Substitutions in a minibinder against a TipAS domain protein

The target is a TipAS antibiotic-recognition domain-containing protein from Streptomycetaceae.

Target sequence: MKFWGSKKKLPTPTEDAAVAARLVEGWFRSMDPSAAADLTRRWEQSGRLDPDEARRFAAWHRERVRLYMLNATTSDGPSTQRGSPEDFERFRTEALSVAEDLGALGRWLKAEGYE

Starting binder sequence: MKEKYEKLLEKIEKGKITKKEIRKFFDDVEEDFDKEYERIKRENKDDEKKRKKKIIELVYDLLVMLERVLRVFLNSELFEKFFR

Predicted starting complex, target first:
């Protein structure tokens, strides 16, 4: 007994959980826009993805990152792609937001998955 | 997969990455992930709690890798050449 868990110090995963919920809803919407609300409600009742859903959710994120990298890279290499400075900044800002979301999702998943 | 991941990051940082190499990396990642997923299911088919935990760990490891690859890509010479 080298420690005791204080219920006062338990993390409240509100921010990371909110990101995870938004990402799950986005995933359901990408699969089936007409059923996304029903799928999200079912997920909210269970609070978890089963292993196959988790695998497909992971694959969805893999594809998003793959697309960002391919869209920024041309067939001839990165130096041939052109856009305005404003387009570049918007792309970079959007992609950094994806990276932040992945971090939040990872933290949320670790907190939920190790019980 | 760790060696492939480190080699990819090096190429990205030096601005040497091509679309073909990006596609191959993600194909390899998908293959390795699917193989490990099936291995976990097979080796732990009689222990649902352990199976779920290992799958969550596998997904976590993938998400960590994806975040790092994307951050390195966004800070690479690839993007600096876009402005310079």
């Amino acid at each position: 007994m080298k420690f005791w868990g204080s219920k006062k110090k338990l993390p409240t995963p509100t921010e990371d959980a909110a990101v995870a919920a938004r990402l799950v809803e986005g995933w359901f919407r990408s699969m089936d826009p007409s059923a996304a609300a029903d799928l999200t409600r079912r997920w909210e009742q269970s609070g978890r993805l089963d292993p196959d859903e988790a695998r497909r959710f992971a694959a969805w994120h893999r594809e998003r990152v793959r697309l960002y990298m391919l869209n920024a890279t041309t067939s001839d290499g990165p130096s041939t792609q052109r856009g305005s400075p404003e387009d570049f900044e918007r792309f970079r800002t959007e992609a950094l937001s994806v990276a932040e979301d992945l971090g939040a999702l990872g933290r949320w998943l670790k907190a939920e998955g190790y019980e | 997969m760790k060696e492939k991941y480190e080699k990819l990051l090096e190429k990205i940082e030096k601005g040497k990455i091509t679309k073909k190499e990006i596609r191959k990396f993600f194909d390899d990642v998908e293959e390795d992930f699917d193989k490990e997923y099936e291995r976990i299911k097979r080796e732990n088919k009689d222990d649902e709690k352990k199976r779920k935990k290992k799958i969550i760990e596998l997904v976590y490891d993938l998400l960590v890798m994806l975040e790092r690859v994307l951050r390195v890509f966004l800070n690479s010479e690839l993007f600096e050449k876009f402005f310079r």

All structures and binding outcomes described here are computed predictions rather than measurements.

Do L66V, E67I, F73L and F79Y improve the fit to the target? No, predicted binding worsens greatly. In the starting binder, Leu66 lies against target His61, Arg62 and Val65, Glu67 meets target Ala99, and the two phenylalanines cover target Met69, Ala72, Phe88 and Phe91. The variant cannot be placed reliably, so disrupted packing is only an inference. The starting binder remains the parent sequence, which changes only when a variant improves on it.

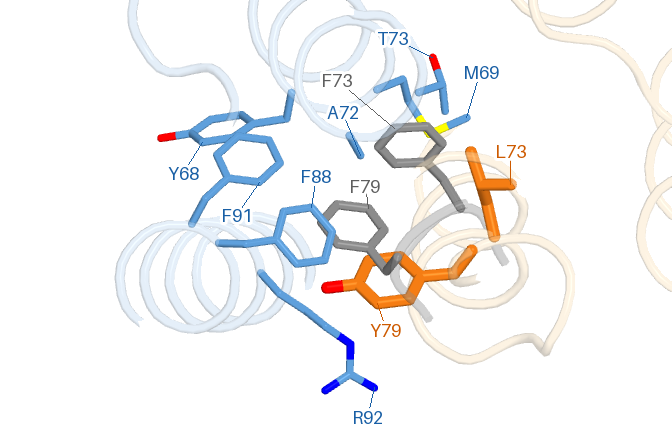
F79Y and F73L near target Met69, Ala72 and Phe88, with old side chains gray, new ones orange and target residues blue. Each close-up shows one of several predicted models, with close polar atoms joined by dashes; the text follows the consensus of the predictions, so the two can differ.

Up, down or flat: binding after R23V, F26Q, L74Q and F83V? Far down in the prediction, with no dependable bound structure. Binder Phe26 spans target Arg62, Val65, Arg66 and Met69, while binder Leu74 rests on target Ala95 and Leu96. Polar glutamines may cover these surfaces poorly, though the valines could share the blame.

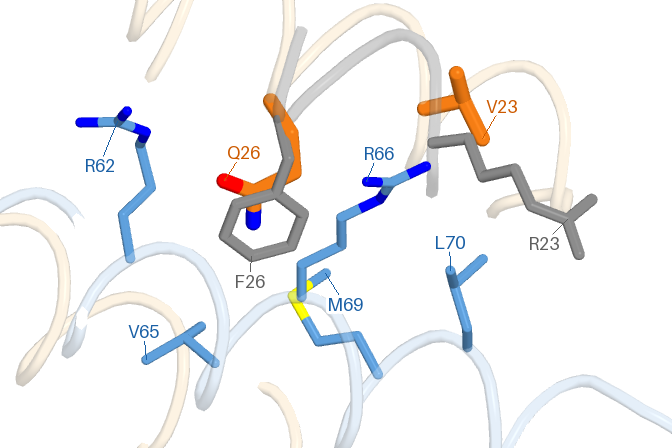
F26Q and R23V beside target Arg62, Arg66, Met69 and Leu70.

Can you tell whether F26W, L62I, L66I and L70I improve or worsen binding? They are predicted to worsen it severely, leaving the binder's placement uncertain. The original leucines line the binder's third helix and meet target residues including Ala58, Val65 and Val98. Every replacement is hydrophobic, which suggests a problem of shape: tryptophan adds bulk, and isoleucine branches closer to the backbone.

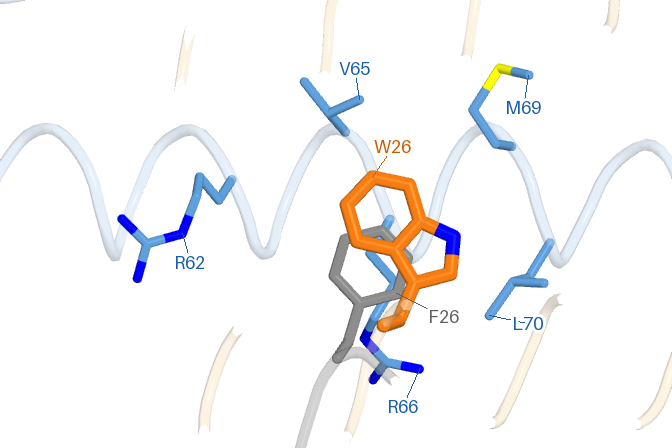
F26W beside target Arg62, Val65, Arg66 and Met69.

Do I17L, L63F and F83Y improve complementarity? Yes, predicted binding improves, and all three enter the parent sequence. Binder Leu63 touches target His61 and Leu105, whereas phenylalanine also reaches target Phe57, Ala58, Leu102 and Leu109. Binder Leu17 only grazes the target, and Tyr83 gives up contact with target Phe88. Filling the hydrophobic pocket is a plausible cause, though L63F is not tested alone.

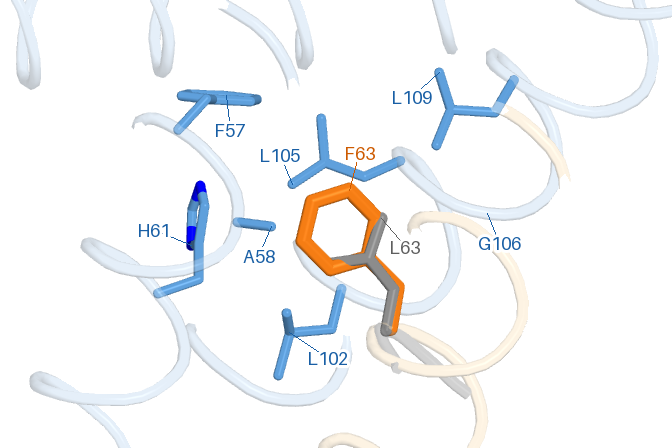
L63F among target Phe57, His61, Leu105 and Leu109.

Is binding up, down or flat after I22Q, F33M and L78T? About flat, as modelled. Binder Gln22 keeps target Thr73 but loses Met69 and Leu70, and binder Met33 leaves target Arg55. New contacts may compensate: binder Thr78 meets target Thr73, and binder Asp34 forms a salt bridge with target Arg55.

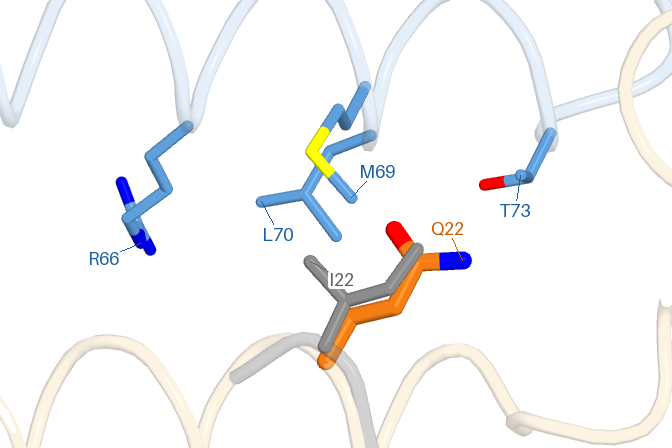
I22Q near target Met69, Leu70 and Thr73.

Do K52R, K53D, Y60Q and L70A help or hurt? They hurt predicted binding badly, and no reliable complex emerges. In the parent sequence, Tyr60 lies over target Gly106 and Lys110, and binder Leu70 sits against target Val65, Val98 and Ala99. Smaller side chains could leave both patches poorly covered.

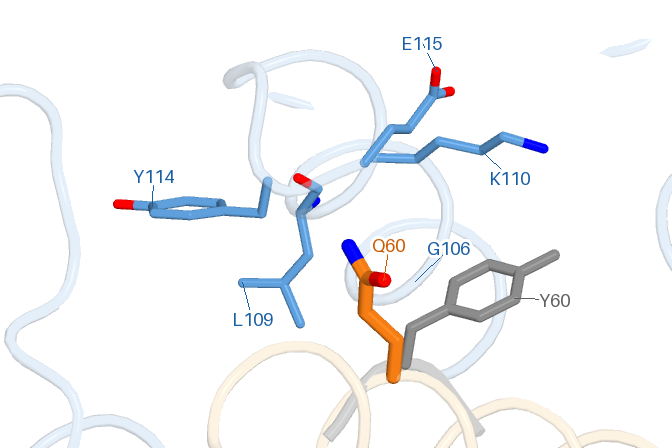
Y60Q near target Gly106, Leu109 and Lys110.

Do F63K, L70M, R71Y and F73K make a better interface? No, expected binding falls sharply, with no trustworthy placement. Binder Phe63 occupies the pocket around target Leu105, and binder Phe73 covers target Met69 and Ala72. Burying lysines at both sites is probably costly, but their effects cannot be separated from the other substitutions.

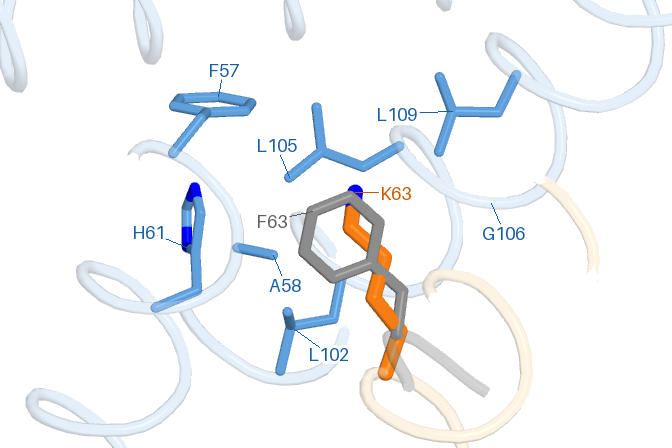
F63K, overlaid on the earlier design's pose, near target Phe57, His61 and Leu105.

Up, down or flat: binding after R23L, V29I and F79L? Essentially flat in the prediction. Binder Leu23 still touches target Leu70 and removes a positive charge near target Arg66. Binder Leu79 settles against target Phe88 and Phe91, while binder Ile29 has less contact with target Arg62 than valine does. Gains and losses may cancel.

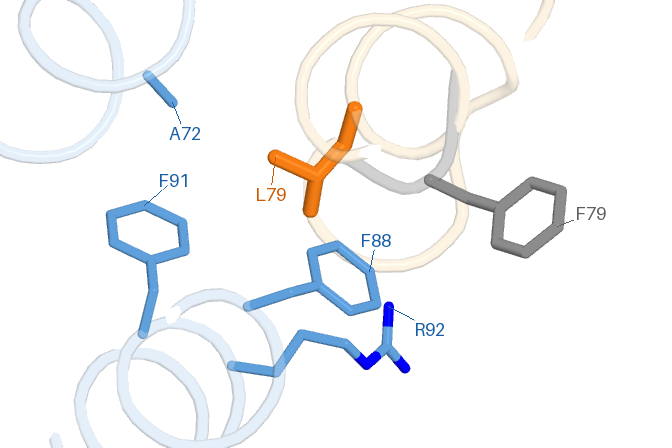
F79L near target Phe88 and Phe91, with the old binder overlaid on the new pose.

Can you tell whether K2E, I55V, I56M and E57K improve or worsen binding? They improve predicted binding, and all four join the parent sequence. Binder Met56 trades target Leu109 for Ala54 and Tyr114. Binder Lys57 shifts from target Tyr114 to Glu115, where a positive charge may be welcome, although no salt bridge appears. Binder Val55 keeps target Pro51, and binder Glu2 makes no lasting contact. No single substitution can claim the gain.

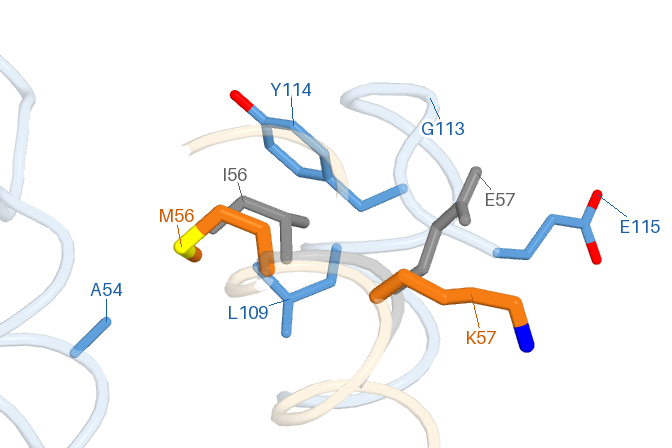
I56M and E57K near target Ala54, Tyr114 and Glu115.

Do K19E, K20A, Y37N and V59I improve complementarity? No, computed binding is about unchanged. Binder Lys19 lies along the target loop, hydrogen bonding to the backbone of Thr73 and Ser75, whereas glutamate retains only target Leu70. Binder Ile59 adds contact with target Arg55 as binder Asn37 largely loses it. The loop hydrogen bonds appear dispensable here.

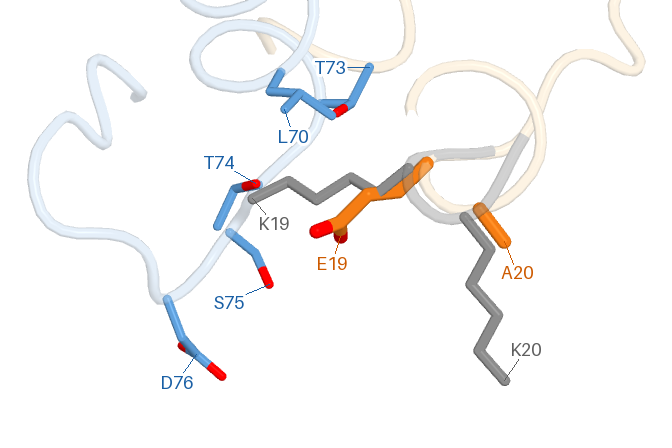
K19E and K20A beside target Leu70, Thr73, Ser75 and Asp76.

Does binding go up, go down or stay flat with I22V, Y37W, L70K and L78I? It is predicted to go far down. Binder Leu70 contacts target Val65, Val98 and Ala99, but lysine touches only target Ala95. A charge probably suits this nonpolar patch poorly, and added contacts from binder Trp37 and Ile78 do not rescue the variant.

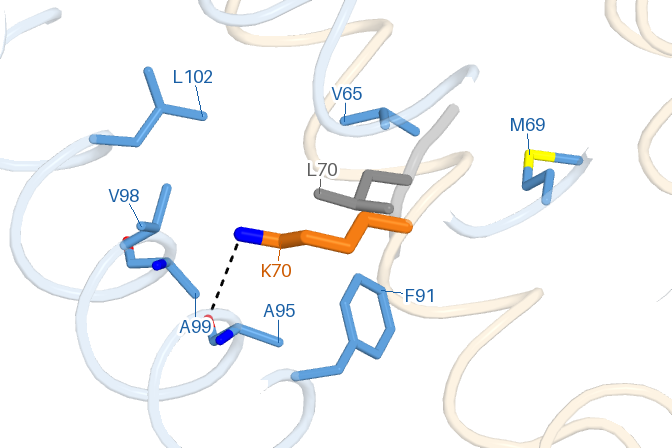
L70K among target Val65, Ala95, Val98 and Ala99.

Do Y60F, E67Q, L74M and F82A improve or worsen binding? Neither; the prediction looks neutral. Binder Met74 adds target Tyr68 and Phe91 while keeping its backbone hydrogen bond to target Arg92. Perhaps offsetting this, binder Phe60 loses target Lys110, and binder Ala82 no longer reaches target Gln81 or Phe88.

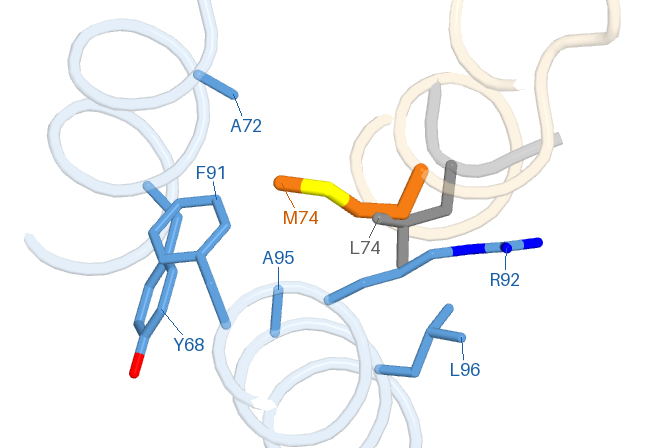
L74M near target Tyr68, Phe91, Arg92 and Ala95.

Do R23Q, Y37F, K81P and F82Y improve the fit? No, modelled binding stays much the same. Binder Phe37 keeps target Arg55 and adds Pro51 and Asp52, while binder Pro81 and Tyr82 both meet target Phe88. Binder Gln23 only brushes target Leu70. These edges of the interface seem tolerant of rearrangement.

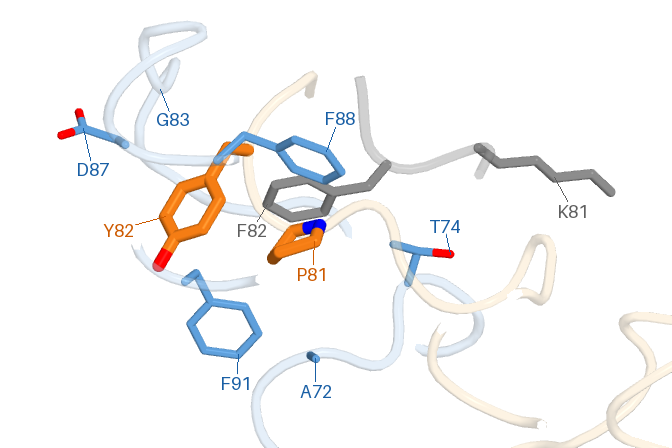
F82Y and K81P near target Gly83 and Phe88, with the old binder overlaid on the new pose.

Up, down or flat: binding after L17Q, F63D and L70W? Roughly flat, by prediction. Binder Asp63 loses much of the ring's packing but hydrogen bonds to the backbone of target Gly106. Binder Trp70 keeps leucine's contacts, adds target Tyr68, Met69, Ala95 and Leu102, and hydrogen bonds to the Ala95 backbone. Binder Gln17 hydrogen bonds to target Thr73. These gains may offset losing phenylalanine, though no variant isolates them.

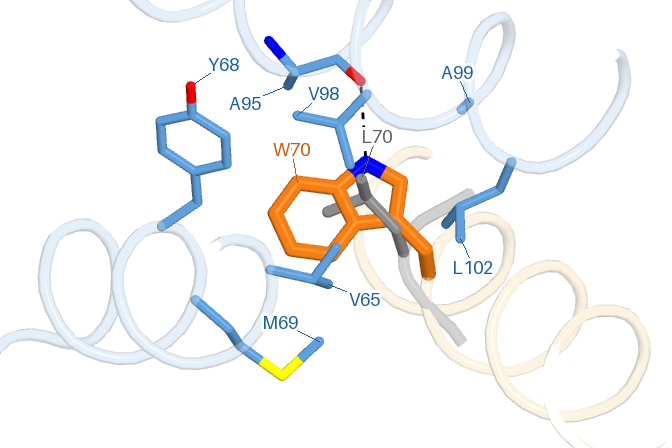
L70W among target Val65, Tyr68, Met69, Ala95 and Leu102.

Can you tell whether K19Y, K20V, L62F and L78I help or hurt? They appear neutral for predicted binding. Binder Tyr19 releases the target loop from Thr73 to Ser75, and binder Ile78 leaves target Pro78. The larger binder Phe62 keeps target Ala58 and reaches Arg62, possibly making up the difference.

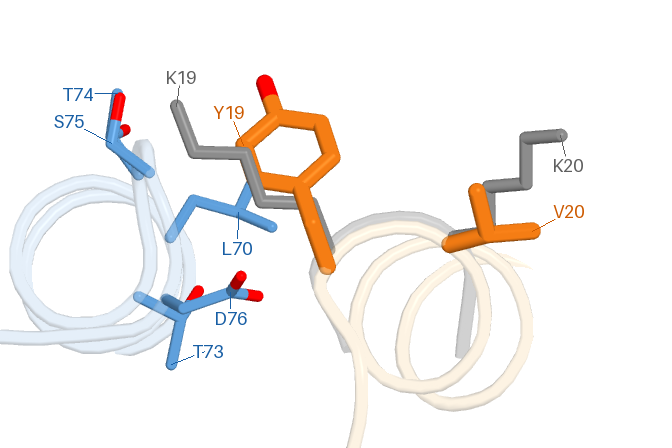
K19Y and K20V beside target Leu70, Thr73, Ser75 and Asp76.

Do M56E, L62V, F63L and L66M improve complementarity? No, predicted binding worsens. Returning binder position 63 to leucine loses target Phe57, Ala58 and Leu109, and binder Met66 loses target His61 and Leu102. Binder Glu56 exchanges target Ala54 and Tyr114 for a salt bridge with Arg48, which apparently cannot repay the thinner central packing.

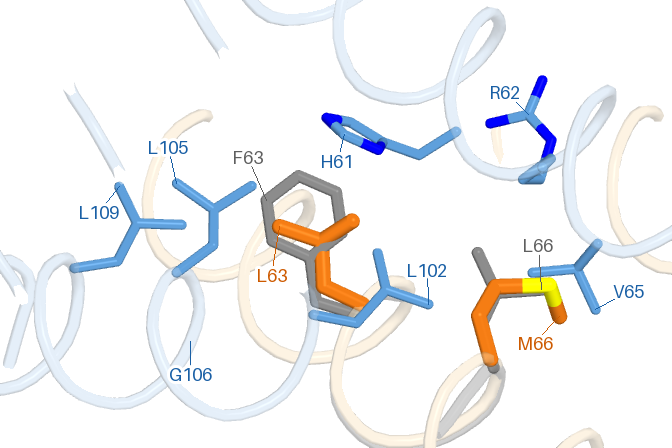
F63L and L66M near target His61, Val65, Leu102 and Leu105.

Is binding up, down or flat after E30P, Y37H, V55F and L62M? Far down, as computed. Binder Pro30 loses glutamate's salt bridge with target Arg62 and may distort the binder's second helix, since proline lacks a backbone amide hydrogen. Binder His37 scarcely reaches target Arg55, which binder Phe55 now contacts in place of target Pro51. Any of these could contribute.

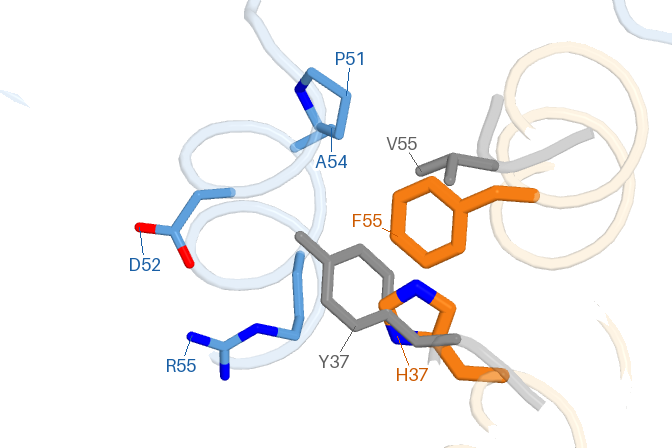
V55F and Y37H near target Pro51, Ala54 and Arg55.

The best design overall carries K2E, I17L, I55V, I56M, E57K, L63F and F83Y. It is predicted to bind better than the starting binder, with a confidently modelled interface.

Final binder sequence: MEEKYEKLLEKIEKGKLTKKEIRKFFDDVEEDFDKEYERIKRENKDDEKKRKKKVMKLVYDLFVMLERVLRVFLNSELFEKFYR

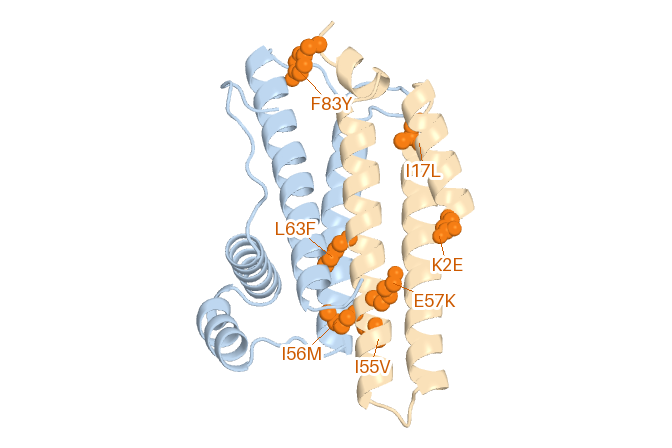
The final complex, with the target pale blue, the binder pale orange and substituted side chains as orange spheres.

The predictions favor a hydrophobic face on the binder's third helix, with Phe63 in the pocket formed by target Phe57, His61, Leu105 and Leu109, and binder Leu66 and Leu70 against target Val65. Losing binder Phe63 is tolerated only in the variant that also has Trp70 and Gln17. The favored design keeps aromatic rings at binder positions 26 and 73 beside target Met69, and an acid at binder position 30 opposite target Arg62. It also places binder Met56 and Lys57 by target Tyr114 and Glu115. Binder positions 19, 20 and 82 appear more forgiving.

Because substitutions come in groups, the warnings are inferences: the predictions disfavor lysine in the hydrophobic face, small or beta-branched side chains at binder positions 66 and 70, and proline at binder position 30.